Nanobody mutations against an ASCH domain-containing protein

The target is an ASCH domain-containing protein from Lactobacillaceae.

Target sequence: MNPAVYFEQAKQVLNLPADAKLTSAYKFGDQAEQTNQLGALVVAGTKTATASAADLYEADEPLPQVGEYDVVLDANDEPLCVTKTDSVTIKPFSEVDATHAYREGEGDRSLAYWRQVHQDFFEAEYQEMGRKFDLEQAPIVLEQFHVIYPVKSEVSDFSD

Starting nanobody, numbered sequentially along the chain: QVQLQESGGGLVQAGGSLRLSCAASGRTYSIYAMGWFRQAPGKEREFVAAIKLAYDYPKYVDSVKGRFTISRDNSKNTVYLEMNSLKPEDTAVYYCGARTNKDLPSAVPSGYDYWGQGTQVTVSS

All structures and binding outcomes here are computational estimates, and none has been measured.

1. If R27->V is introduced into CDR1 of the binder, binding is predicted to improve. The arginine lies against target D77 and hydrogen-bonds to the backbone of target N76, whereas valine keeps only the D77 contact. A long cationic side chain seems unnecessary here, although the contacts do not explain the gain. This variant becomes the baseline.

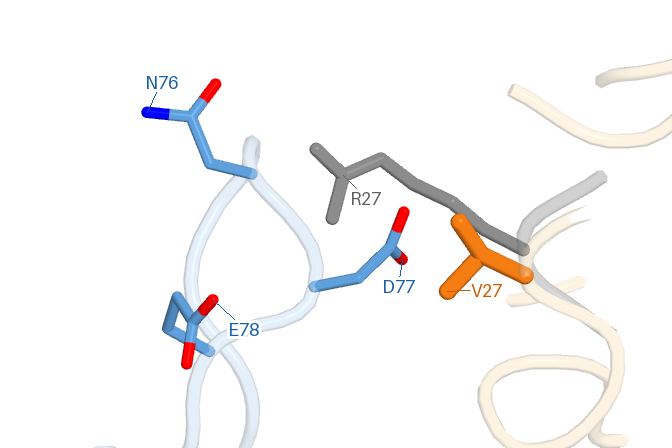
R27->V beside target N76, D77 and E78, with the old side chain gray, the new one orange and target residues blue. Dashes in these pictures mark polar contacts in a single prediction; the description keeps to bonds found in a majority of the models.

2. Relative to the baseline, Y29->F in CDR1 seems to leave predicted complex formation unaffected. Either ring rests on target N2 and P3, which suggests that the hydroxyl contributes little. Binder Y57 also picks up contacts with target E58 and D60, without evident benefit. Y29 stays.

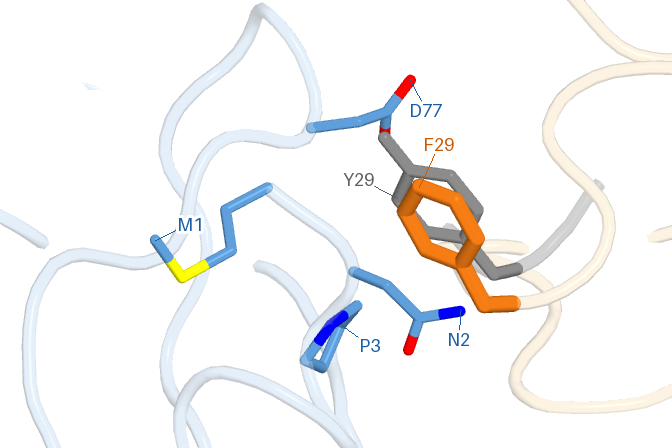
Y29->F with target M1, N2, P3 and D77.

3. The computed effect of S30->G, also in CDR1, is neutral. Serine sits against target D77 and hydrogen-bonds to it, while glycine only grazes target A25, L73 and D77. That hydrogen bond appears dispensable, perhaps because water can satisfy the carboxylate instead. The baseline keeps S30.

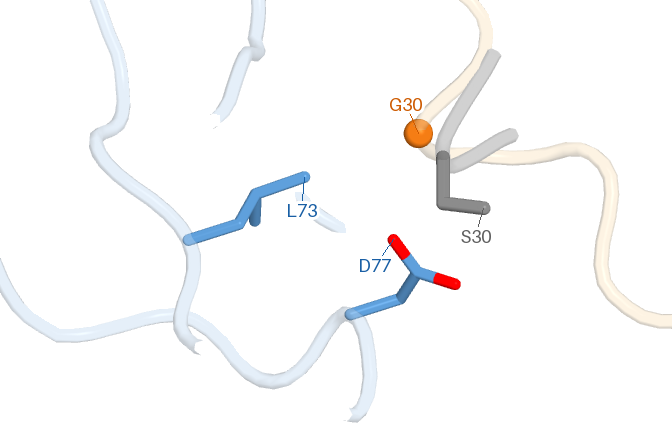
S30->G near target L73 and D77.

4. For the CDR3 variant P109->G, the prediction is a loss of binding relative to the baseline. Proline makes only a glancing contact with target E128, and glycine makes no consistent contact. With so little interface at stake, the likelier cost is flexibility in a stretch of backbone that proline restrains. P109 is retained.

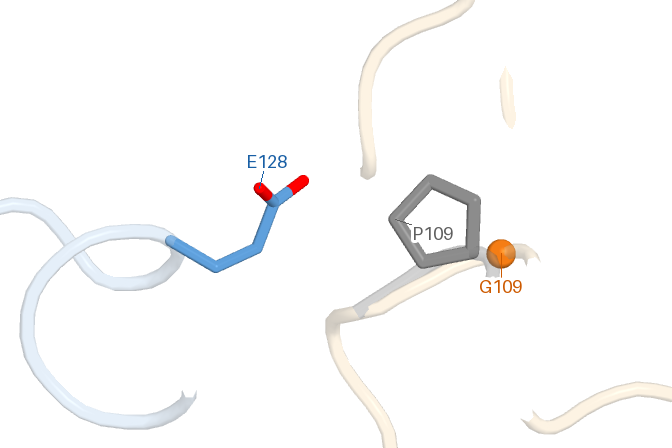
P109->G alongside target E128.

5. With Y57->F in CDR2, binding is expected to improve. In the baseline model tyrosine touches only target P62, whereas phenylalanine lies along E58, D60, E61 and P62 of that target loop. Better seating of the ring may account for the gain, though tyrosine also reaches more of this loop in other models. F57 is carried forward.

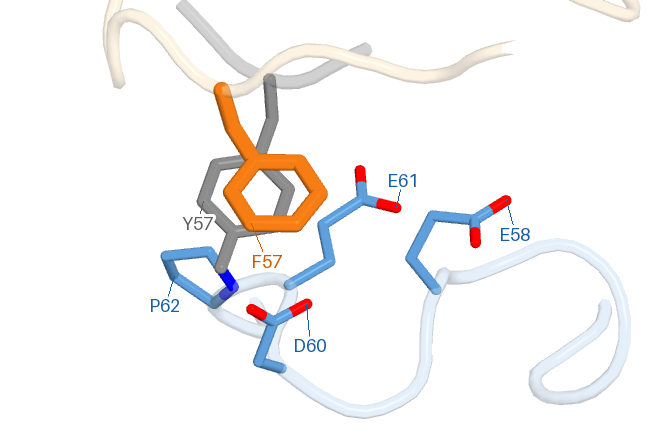
Y57->F against target E58, D60, E61 and P62.

6. Compared with the baseline, T100->Y in CDR3 strongly disfavors the modelled complex. Both residues contact target K27 and share a main-chain hydrogen bond with it, and the tyrosine also reaches target D77. Binder S30 loses its hold on D77, and binder Y32 comes off target Y26. The ring may be crowding CDR1 away, and added contacts from binder K52 and P105 do not compensate. T100 stays.

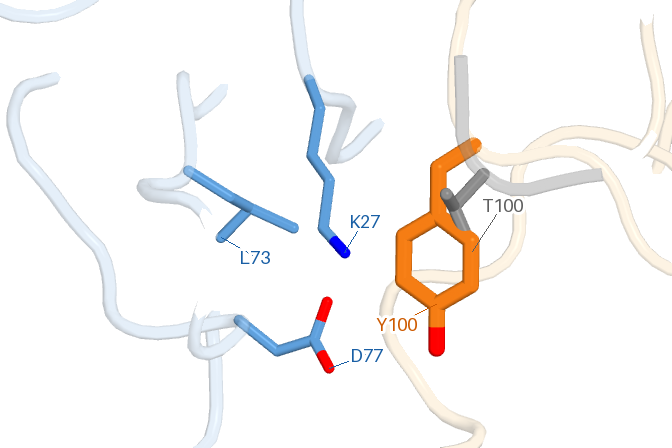
T100->Y among target K27, L73 and D77.

7. The predicted effect of Y32->W in CDR1 is highly unfavorable. Tyrosine lies against target S24 and Y26, but tryptophan keeps only S24. Binder Y55 also leaves target T23, while binder T100 gains a hydrogen bond to target K27. The indole is plausibly too large to settle against Y26 as a single ring can. The mutation is dropped.

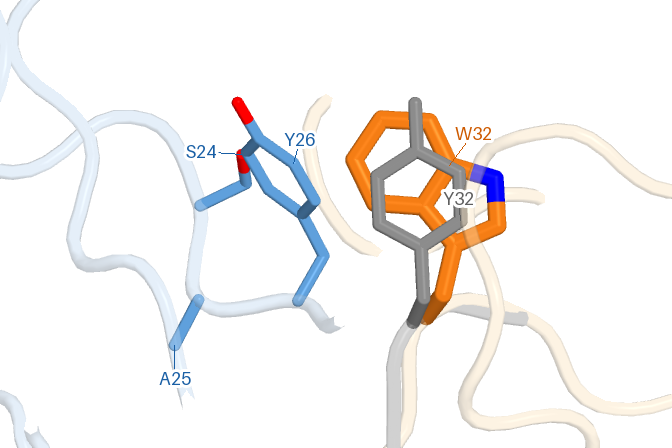
Y32->W with target S24, A25 and Y26.

8. For L104->P in CDR3, computed binding falls below the baseline. Leucine rests on target D30 in this model, and proline only brushes target D30 and F121. Binder T100 gains a hydrogen bond to target K27. Proline removes a backbone NH and restricts the loop's geometry, which may matter more than the lost packing. L104 is kept.

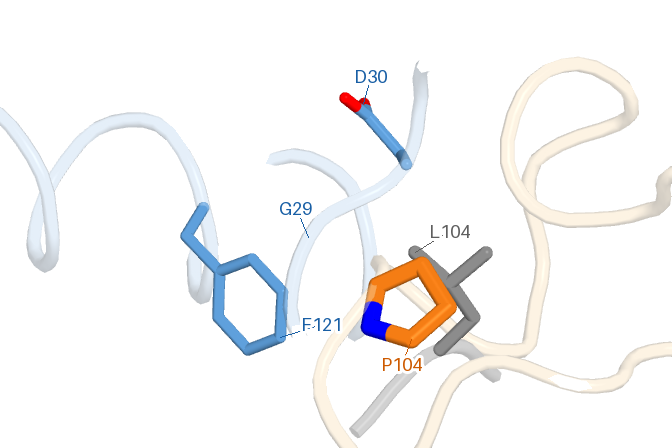
L104->P near target G29, D30 and F121.

9. If P105->S is made in CDR3, predicted binding improves. Proline simply leans on target E125, whereas serine contacts target L56 and hydrogen-bonds to E125 through its backbone. Freeing an amide NH beside a carboxylate is a plausible source of the gain. Binder L104 also shifts from target D30 to E125, binder S110 gains a backbone hydrogen bond to target E128, and binder K59 forms a salt bridge with target E61. S105 joins the baseline.

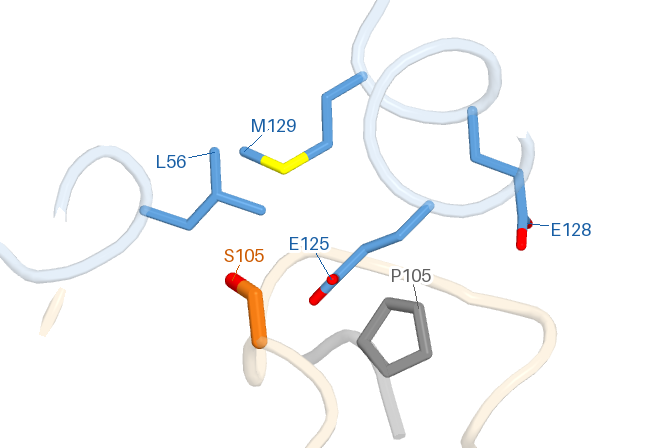
P105->S with target L56, E125, E128 and M129.

10. Against this baseline, K52->H in CDR2 appears to leave modelled complex formation unchanged. Lysine forms a salt bridge with target E61, and histidine finds no lasting partner. Binder K102 gains contact with target T50 as binder A54 loses target S24. The bridge seems expendable, possibly because binder K59 also pairs with E61. K52 remains.

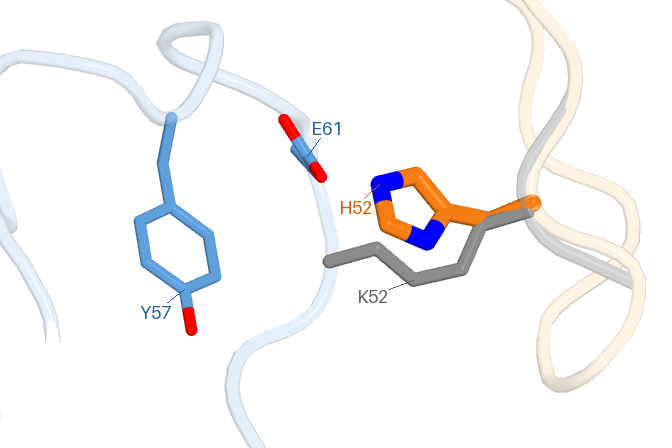
K52->H beside target Y57 and E61.

11. The effect of Y29->R on binding is predicted to be unfavorable. The CDR1 tyrosine covers target N2 and P3, while arginine touches only P3. Since phenylalanine is tolerated, this patch near the target's N-terminus seems to prefer a flat ring to a flexible, charged chain. The baseline is unchanged.

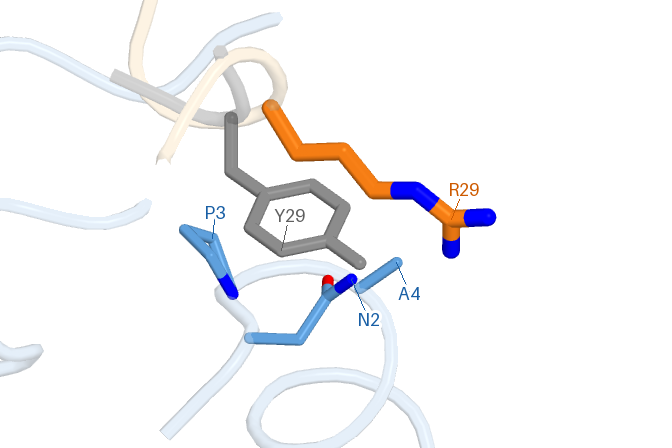
Y29->R near target N2, P3 and A4.

12. For the F57->L variant, the result is a large loss in predicted binding. Leucine keeps target E61 and P62 but gives up E58 and D60, and binder framework residue K65 loses its salt bridge to target E58. Hydrophobicity alone appears insufficient, and spanning this loop probably takes a broad aromatic face. F57 stays.

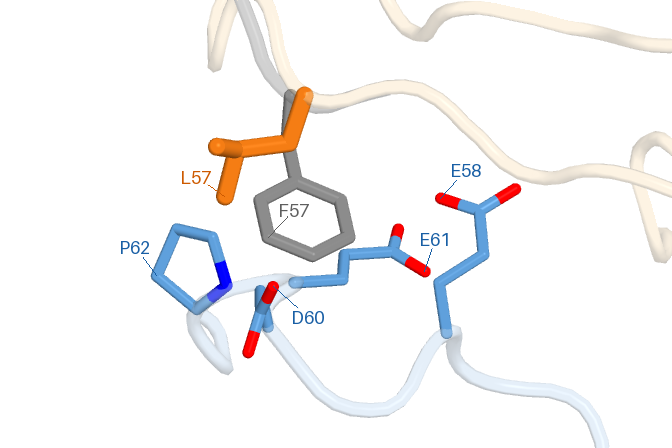
F57->L against target E58, D60, E61 and P62.

13. If L104->T is introduced, binding is expected to stay about the same. Leucine now nestles against F121 and E125 on a target helix, and threonine scarcely reaches either. That packing therefore seems to count for little, which supports a backbone explanation for the proline result. Leucine is retained.

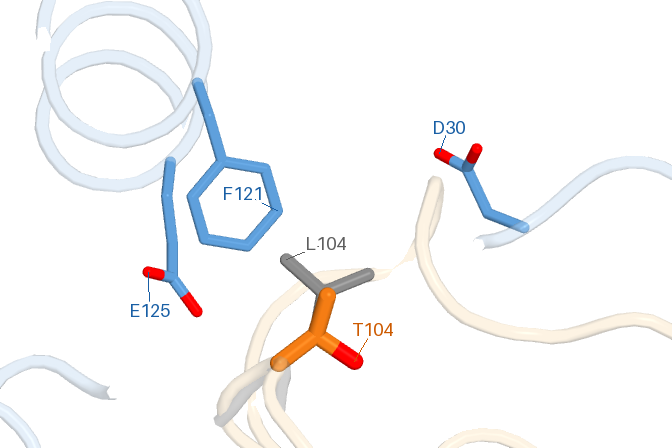
L104->T with target D30, F121 and E125.

14. Relative to the baseline, Y32->F seems neither to favor nor to disfavor the predicted complex. Phenylalanine preserves the contacts with target S24 and Y26, so the ring apparently does the work without the hydroxyl. Y32 is kept.

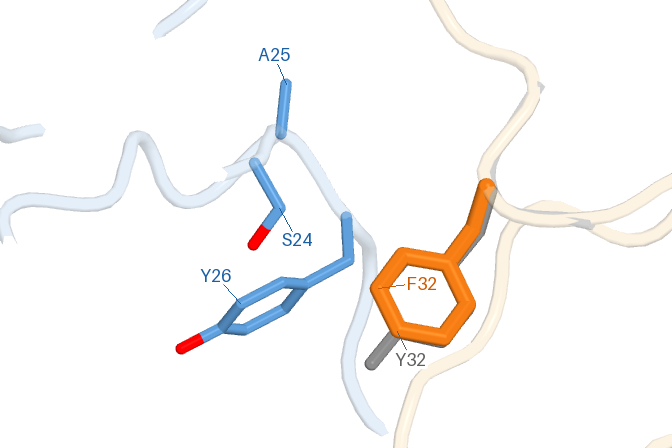
Y32->F beside target S24, A25 and Y26.

15. The computed effect of the reversion F57->Y is neutral. Tyrosine now covers the same target residues as phenylalanine, E58, D60, E61 and P62, and adds a hydrogen bond to D60. Phenylalanine's earlier advantage may thus depend on context and ring placement, with no inherent penalty for the hydroxyl. The baseline keeps F57.

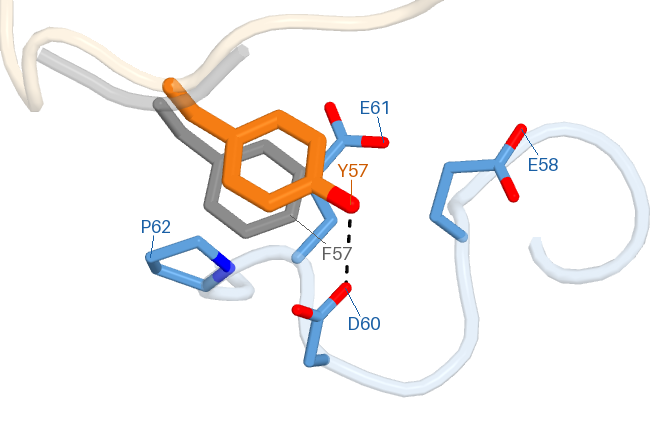
F57->Y alongside target E58, D60, E61 and P62.

16. For Y32->H, predicted binding is on a par with the baseline. Histidine keeps target Y26 but loses S24. Binder A54 also leaves S24, and binder K102 gains target T50. Every tolerated ring at position 32 touches Y26, while tryptophan does not, pointing to Y26 as the more important partner. The mutation is not adopted.

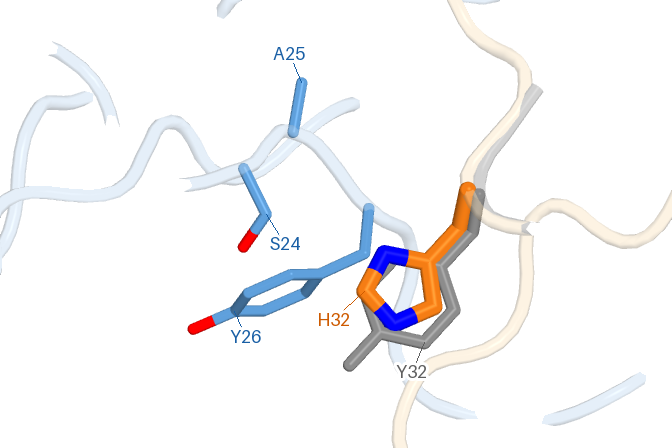
Y32->H with target S24, A25 and Y26.

The best design is R27->V + Y57->F + P105->S. It is predicted to bind far better than the starting nanobody, and its interface is modelled with confidence.

Final sequence: QVQLQESGGGLVQAGGSLRLSCAASGVTYSIYAMGWFRQAPGKEREFVAAIKLAYDFPKYVDSVKGRFTISRDNSKNTVYLEMNSLKPEDTAVYYCGARTNKDLSSAVPSGYDYWGQGTQVTVSS

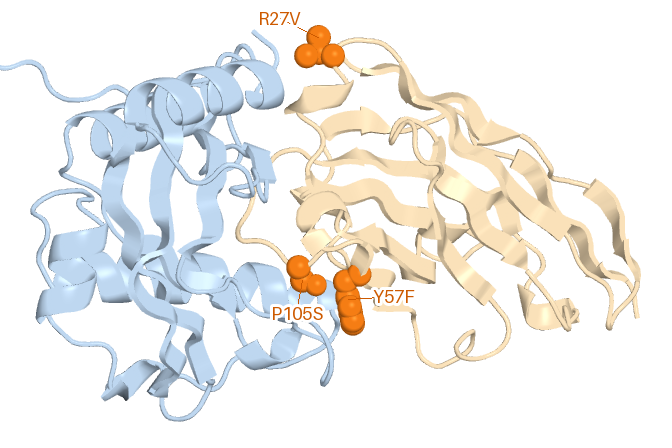
The final complex, with the target pale blue, the binder pale orange and the side chains that differ from the start as orange spheres.

Against this target, the predictions favor a single aromatic ring at each of three binder positions: phenylalanine or tyrosine at 57 across the target's E58 to P62 loop, either of those at 29 over target N2 and P3, and tyrosine, phenylalanine or histidine at 32 against target Y26. They also favor valine over arginine at binder 27, serine at 105 with its backbone bonded to target E125, and proline at 109.

In the model, binder T100 and K102 pair with the backbone of target K27, K102 bridges to target E143, and binder A107, V108 and S110 cover target E128 and M129. Of these binder positions, only 100 is probed by mutation. The side-chain contacts of binder S30, K52 and L104 look individually dispensable.

The predictions argue against extra bulk such as tryptophan at binder 32 or tyrosine at 100, trading the ring for arginine at 29 or leucine at 57, and altering the CDR3 backbone with proline at 104 or glycine at 109.